# Nanobody mutations against a Clostridium PadR-like regulator

The starting design is a nanobody with no clearly defined position on its target, a PadR-like family transcriptional regulator from Clostridium. All structures and binding changes described here are computational predictions rather than experimental observations.

Target sequence: MSIKDFIPMSETAYYILLSLTEERHGYAVMQYVSKLTNERINLGPGTLYGTLSKLEKTDLVMITKQENKRKYYKITEQGEEVLEAEIQRIEELYTNGREVFSNGRK

Starting nanobody: EVQLQASGGGFVQPGGSLRLSCAASGAIPIFNTSGWFRQAPGKEREFVSAIRNGLREKHYYADSVKGRFTISRDNSKNTVYLQMNSLRAEDTATYYCAWTLGHYSYDEITYWGQGTQVTVSS

Here is the predicted structure of the unmutated complex.
Amino acid sequence: MSIKDFIPMSETAYYILLSLTEERHGYAVMQYVSKLTNERINLGPGTLYGTLSKLEKTDLVMITKQENKRKYYKITEQGEEVLEAEIQRIEELYTNGREVFSNGRK
Amino acid sequence: EVQLQASGGGFVQPGGSLRLSCAASGAIPIFNTSGWFRQAPGKEREFVSAIRNGLREKHYYADSVKGRFTISRDNSKNTVYLQMNSLRAEDTATYYCAWTLGHYSYDEITYWGQGTQVTVSS
Repeated sequence: MSIKDFIPMSETAYYILLSLTEERHGYAVMQYVSKLTNERINLGPGTLYGTLSKLEKTDLVMITKQENKRKYYKITEQGEEVLEAEIQRIEELYTNGREVFSNGRK
Repeated sequence: EVQLQASGGGFVQPGGSLRLSCAASGAIPIFNTSGWFRQAPGKEREFVSAIRNGLREKHYYADSVKGRFTISRDNSKNTVYLQMNSLRAEDTATYYCAWTLGHYSYDEITYWGQGTQVTVSS
């Protein structure tokens, strides 16, 4: 699968993948995303683990260890490539939007 | 369009030090690779060092400069630096900075500075 098959990402998948640039278990992912978004995004367990399962099955994250019945996850090299491409896509969207908005104001 | 301004070259005796700077202006994407190449008279341009500004910062060095040169970056100024210590006569060359910008939809684009002369002679 090419990088283009994974973008654009859903907002949930994006933040979960971003949080896994460091190794984390699922609850830590929920805490990190909430803190990063100033509590705008509060992931429930169903959404969290459903998304983690999809990311793992597509090799964007991997399970790195399991301790005390907790699974720990981390982004893979393919996941890093996808995340970088998505951030670049968002940067282009933002820049073009700013340009049009600025040119359209009187 | 990216424009590069390199500086910091000069004349130095063997064992001395110099610090090169390369400032980029224009629209710089969040992820890029910047670094230095050099070319001595009568030789092909060769890689010296690079720093990748991605999710993880990575530093690359040619074998001939490992342990003597240190690459670094100031993202607030879009400037890459090459600290050159323990300079040798064979380090004499024109040093060119380069900034490679990747785009998720297109091939990489590399911009080159005009070069700055480094001369190491006793």

Residues are numbered sequentially along each chain, not by an antibody scheme. CDR1, CDR2 and CDR3 are the nanobody's binding loops. Each step is compared with the current lead, the best design so far.

## Step 1: His103 to Pro

Problem: What happens when the binder's His103, in CDR3, becomes Pro?

Solution: The modelled interaction gets weaker, and His103 stays. Proline restricts the backbone, which may not suit this position, but neither design is placed reliably enough to compare contacts.

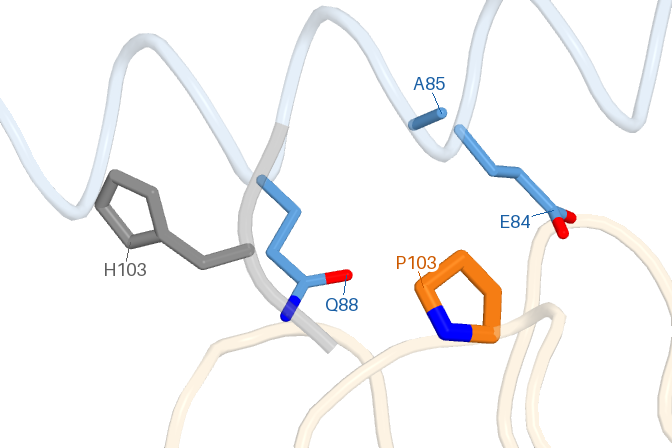
His103 (gray) to Pro (orange), with target Glu84, Ala85 and Gln88 (blue) and the old binder overlaid on the new pose. The close-ups each come from a single predicted structure, whose polar contacts are dashed; the text goes by what most predictions agree on, which may be fewer bonds.

## Step 2: Ile30 to Val

Problem: How does the binder fare with Ile30 to Val in CDR1?

Solution: The mutation weakens the modelled interaction and is dropped. Valine is one carbon smaller and may offer less nonpolar contact, although both poses are uncertain.

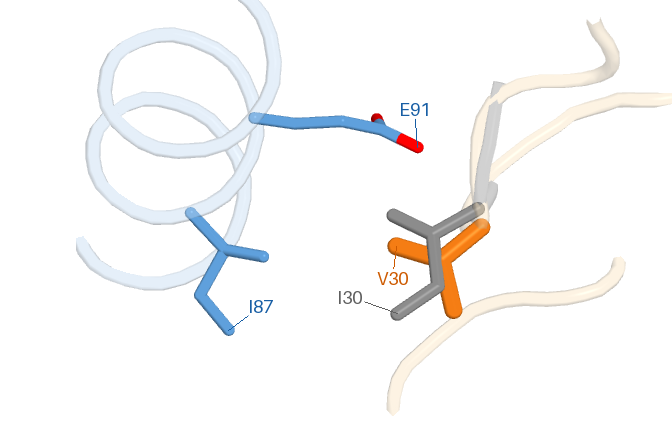
Ile30 to Val, with target Ile87 and Glu91.

## Step 3: Gly54 to Arg and Leu55 to Ser

Problem: What follows from pairing Gly54 to Arg with Leu55 to Ser in the binder's CDR2?

Solution: The modelled interaction is weaker, so neither is kept. The loop trades a flexible glycine and a hydrophobic leucine for charged and polar residues. With no dependable pose and two simultaneous mutations, the cause stays open.

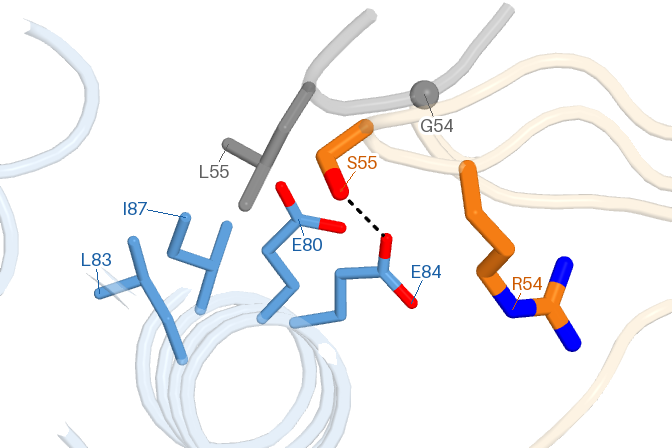
Gly54 to Arg and Leu55 to Ser, with target Glu80, Leu83, Glu84 and Ile87.

## Step 4: Leu55 to Asn

Problem: What does Leu55 to Asn do as the only change in CDR2?

Solution: It gives a weaker modelled interaction, and leucine remains. This hints that the position prefers a nonpolar side chain, though neither design docks clearly.

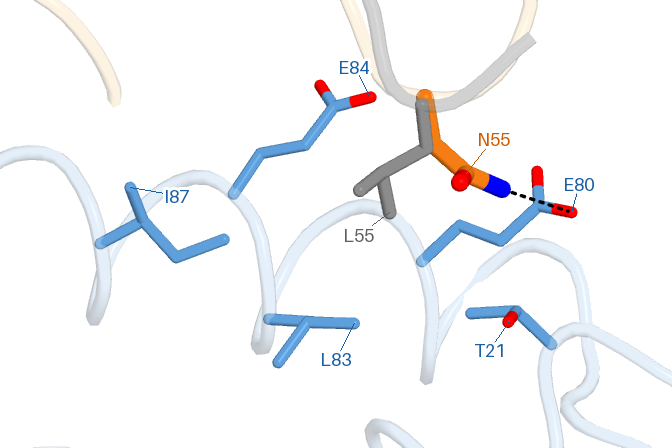
Leu55 to Asn, with target Thr21, Glu80, Leu83, Glu84 and Ile87.

## Step 5: Leu101 to Asn and Gly102 to Gln

Problem: How does the binder respond to Leu101 to Asn together with Gly102 to Gln in CDR3?

Solution: The modelled interaction is essentially unchanged, and the current lead stands. The variant does adopt a defined pose, in which Gln102 makes a backbone hydrogen bond to target Gln88 and Asn101 has no lasting contact. That bond brings no evident net gain.

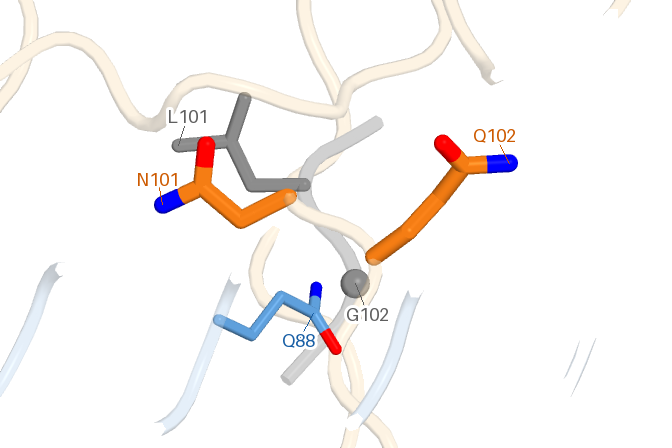
Leu101 to Asn and Gly102 to Gln, with target Gln88.

## Step 6: Phe31 to Lys

Problem: What is the effect of Phe31 to Lys in the binder's CDR1?

Solution: The modelled interaction weakens, so Phe31 is retained. Replacing an aromatic ring with a flexible, charged chain may cost packing surface, but neither pose is firm enough to confirm it.

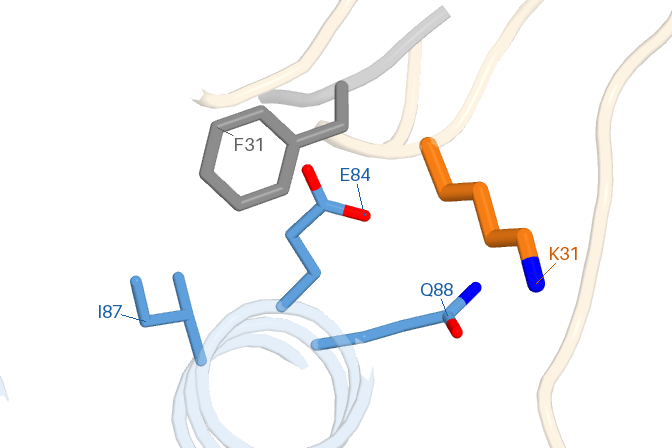
Phe31 to Lys, with target Glu84, Ile87 and Gln88.

## Step 7: His103 to Ser

Problem: What happens when His103 in CDR3 becomes Ser?

Solution: The modelled interaction gets stronger, and this variant becomes the current lead. The binder now has a defined pose, with Ser103 just brushing target Gln88 and Glu92. Such light contact suggests that serine helps by letting the loop settle, perhaps more easily than bulky histidine or rigid proline allows.

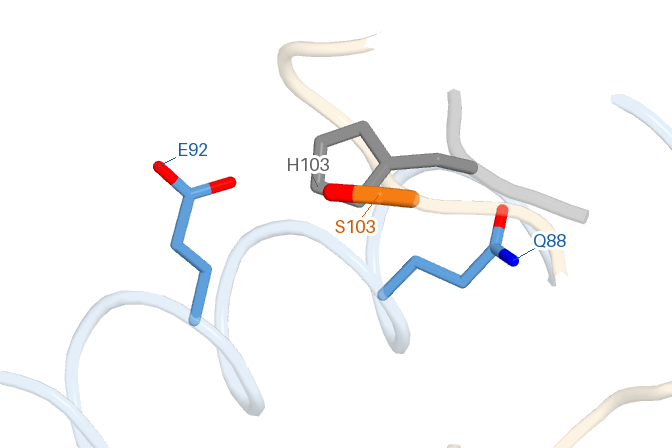
His103 to Ser, with target Gln88 and Glu92.

## Step 8: Gly102 to Val

Problem: How does the neighbouring CDR3 mutation, Gly102 to Val, fare?

Solution: A weaker modelled interaction leaves glycine in place. Gly102 grazes target Gln88, whereas the valine variant cannot be placed reliably. Valine branches right next to the backbone, which may constrain the loop unfavorably.

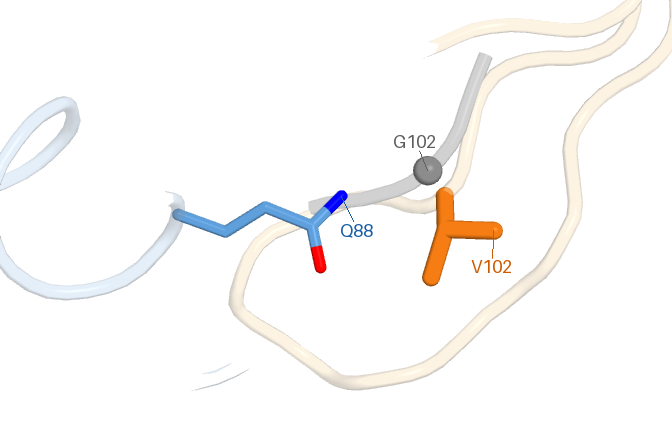
Gly102 to Val, with target Gln88 and the variant overlaid on the earlier pose.

## Step 9: Glu108 to Pro

Problem: What does Glu108 to Pro do, farther along CDR3?

Solution: It strengthens the modelled interaction and is carried forward. Neither residue holds a contact with the target, so the effect is probably indirect, through loop stiffening or removal of a negative charge. Elsewhere, binder Tyr104 gains contact with target Ala85, while binder Ser105 loses its hydrogen bonding to target Glu92.

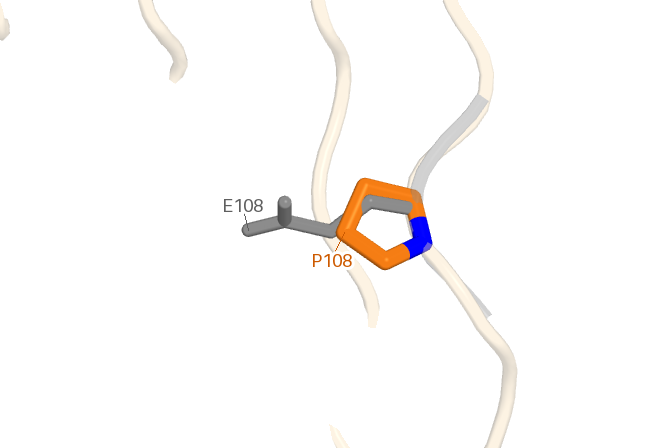
Glu108 to Pro, with no target residue close enough to draw.

## Step 10: Leu55 to Asn

Problem: With Ser103 and Pro108 in the binder, what comes of Leu55 to Asn?

Solution: The modelled interaction gets much weaker, and Leu55 stays. Leucine lies against target Glu80, Leu83 and Glu84, with a backbone hydrogen bond to Glu84. With asparagine the pose becomes uncertain. A polar amide probably matches Leu83 and the glutamates' carbon stems poorly.

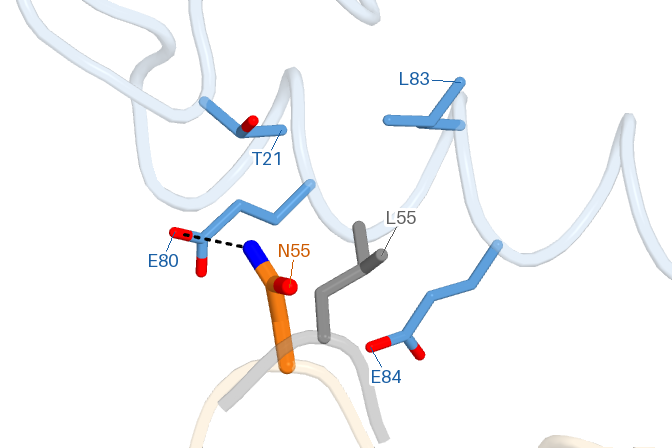
Leu55 to Asn, with target Thr21, Glu80, Leu83 and Glu84.

## Step 11: Tyr104 to Thr

Problem: How does the binder respond to Tyr104 to Thr in CDR3?

Solution: Its modelled interaction weakens, so tyrosine is kept. Tyr104 spans target Ile7, Ala85, Gln88, Arg89 and Glu92, while threonine reaches only Glu92. Binder Ile30 also loses contact with target Ile87. The smaller side chain seems unable to cover the same surface.

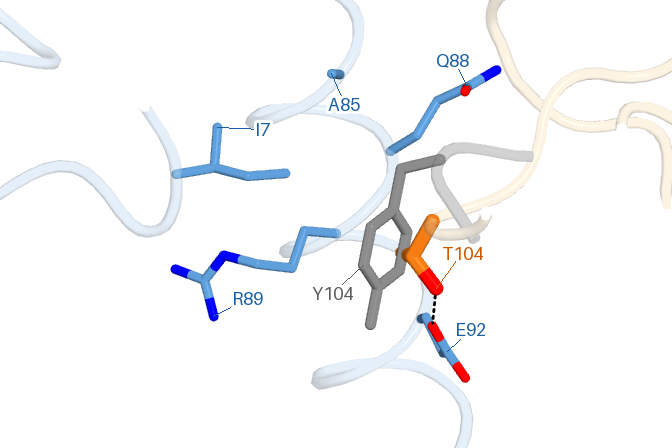
Tyr104 to Thr, with target Ile7, Ala85, Gln88, Arg89 and Glu92.

## Step 12: Phe31 to His

Problem: What happens when Phe31 in CDR1 becomes His?

Solution: The modelled interaction is far weaker, and the mutation is dropped. Phe31 rests on target Glu84, Ile87 and Gln88, but the histidine variant has no clear placement. Together with the lysine result, this suggests a need for a hydrophobic side chain.

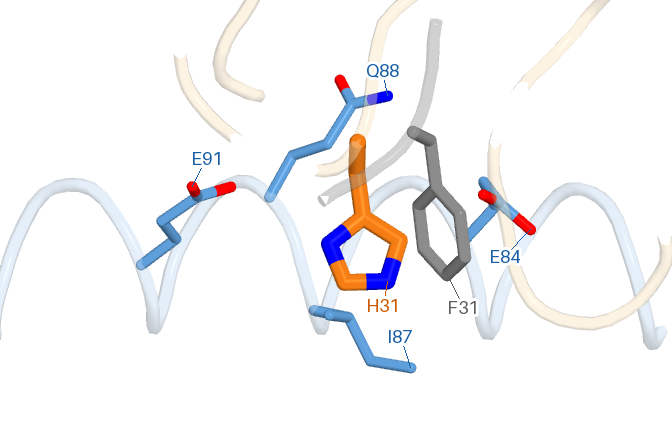
Phe31 to His, with target Glu84, Ile87, Gln88 and Glu91.

## Step 13: Ile30 to Lys

Problem: What is the effect of Ile30 to Lys in CDR1?

Solution: Lysine makes the modelled interaction weaker and is not kept. Ile30 sits against target Ile87 and Glu91 and makes a backbone hydrogen bond to Glu91. Lysine could in principle pair with that glutamate, yet the pose turns unreliable, suggesting that nonpolar fit matters more.

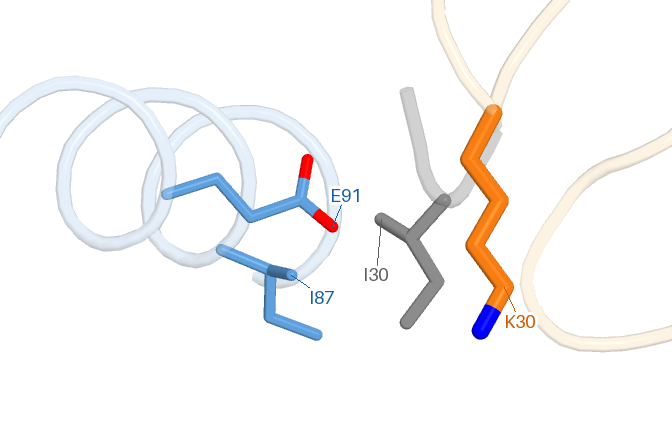
Ile30 to Lys, with target Ile87 and Glu91.

## Step 14: Gly102 to Tyr

Problem: How does the binder fare with Gly102 to Tyr in CDR3?

Solution: The modelled interaction grows stronger, and Tyr102 joins the current lead. Like glycine, it only skims target Gln88. Binder Ser105 regains a hydrogen bond to target Glu92, although binder Tyr104 leaves target Ala85 and binder Arg56 nears the similarly charged target Lys74. These mixed shifts do not clearly explain the gain.

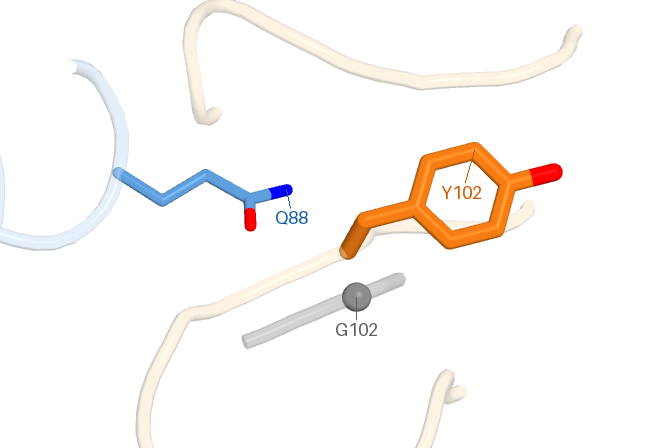
Gly102 to Tyr, with target Gln88.

## Step 15: Arg52 to His and Asp107 to Pro

Problem: What follows from combining Arg52 to His in CDR2 with Asp107 to Pro in CDR3?

Solution: Together they strengthen the modelled interaction, and both are kept. Arg52's salt bridge to target Glu84 disappears, and His52 makes no persistent contact. Position 107 makes none before or after, while binder Tyr104 gains contact with target Lys4. A better loop shape may outweigh the lost bridge, but neither mutation can be credited alone.

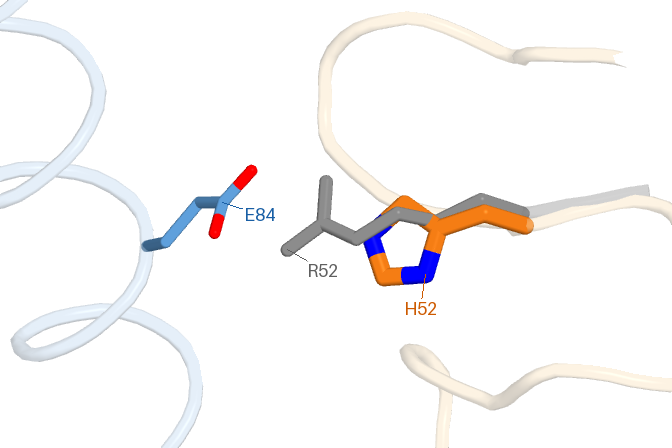
Arg52 to His, with target Glu84.

## Step 16: Ser105 to Arg

Problem: What does Ser105 to Arg do in CDR3?

Solution: The modelled interaction becomes much weaker, so serine stays. A salt bridge replaces serine's hydrogen bond to target Glu92. Binder Tyr104 loses target Lys4 but gains contact with Ala85 and a hydrogen bond to Glu92, and binder Tyr102 adds a backbone hydrogen bond to target Gln88. These contacts do not explain the loss; accommodating the long arginine may strain the loop.

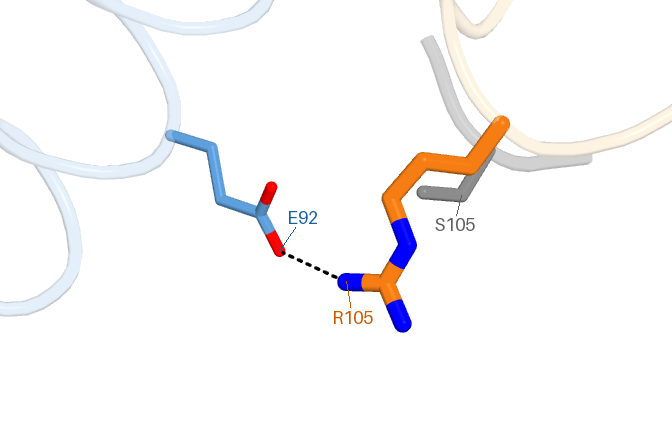
Ser105 to Arg, with target Glu92 and the old binder overlaid on the new pose.

## Step 17: Leu55 to His and Tyr104 to Asp

Problem: What comes of pairing Leu55 to His in CDR2 with Tyr104 to Asp in CDR3?

Solution: The pair greatly weakens the modelled interaction and is discarded. In the current lead, Leu55 covers target Glu80, Leu83 and Glu84, and Tyr104 covers target Lys4, Gln88, Arg89 and Glu92. The variant has no settled pose. Both patches plausibly suffer, and aspartate may repel Glu92, but the effects cannot be separated.

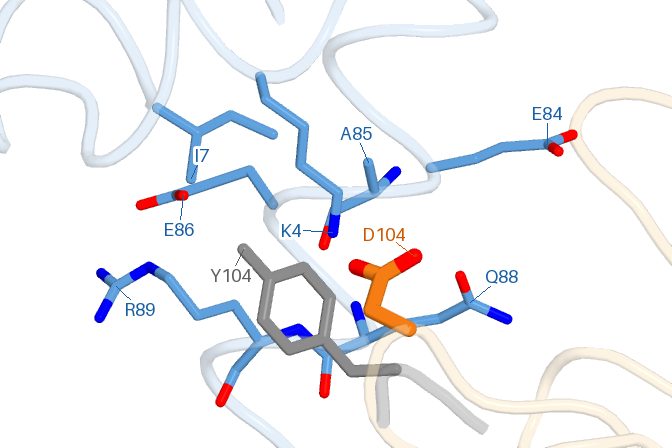
Tyr104 to Asp, overlaid on the earlier pose, with target residues including Lys4, Ala85, Gln88 and Arg89.

## Step 18: Ile30 to Tyr

Problem: What happens when Ile30 in CDR1 becomes Tyr?

Solution: The result is a far weaker modelled interaction, and Ile30 remains. Tyrosine preserves the backbone hydrogen bond to target Glu91 but loses the packing against Ile87 and Glu91. Its large ring probably cannot fit where isoleucine does.

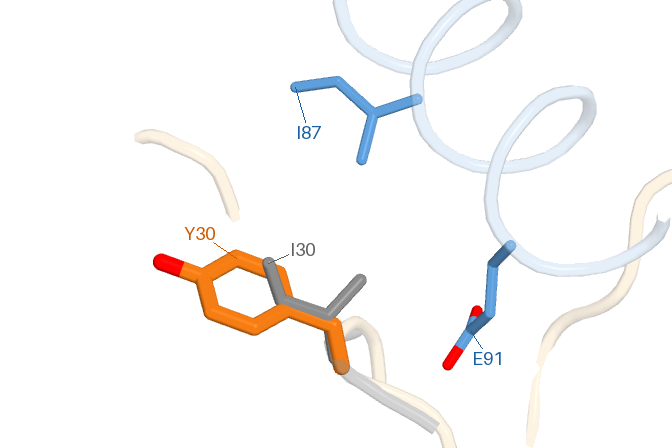
Ile30 to Tyr, with target Ile87 and Glu91.

## The best design and what the target wants

The highest-ranked design: EVQLQASGGGFVQPGGSLRLSCAASGAIPIFNTSGWFRQAPGKEREFVSAIHNGLREKHYYADSVKGRFTISRDNSKNTVYLQMNSLRAEDTATYYCAWTLYSYSYPPITYWGQGTQVTVSS

It carries His103 to Ser, Glu108 to Pro, Gly102 to Tyr, Arg52 to His and Asp107 to Pro. Its modelled interaction is much stronger than the starting design's, and its interface is predicted with moderate confidence.

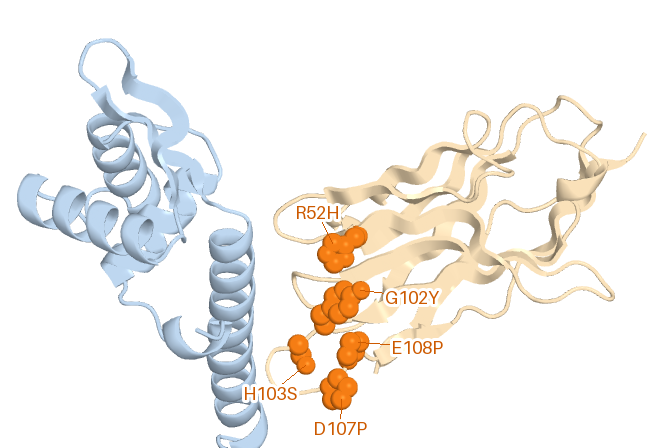
The final complex, with the target pale blue, the binder pale orange and side chains that differ from the start as orange spheres.

The predictions favor a binder that lays nonpolar and aromatic side chains along the target's helical surface from Glu80 to Glu92, despite the many charges there. Binder position 30 prefers isoleucine over smaller, charged or aromatic alternatives, and position 31 prefers hydrophobic phenylalanine, both beside target Ile87. Position 55 suits leucine, against target Leu83, and position 104 suits a broad tyrosine ring.

Polar contacts flank this patch. The binder's small Ser105 hydrogen-bonds to target Glu92. Binder Arg56, which no step varies, forms a salt bridge with target Glu80 and a hydrogen bond to the backbone of target Thr21. The predictions also favor Tyr102, Ser103 and Pro108 in CDR3, and His52 with Pro107 as a pair, probably for indirect effects on loop shape.

The changes to avoid, according to the predictions, are polar or charged replacements at binder positions 30, 31 and 55, a small residue at 104, valine at 102, proline at 103 and arginine at 105, even though that arginine adds a salt bridge.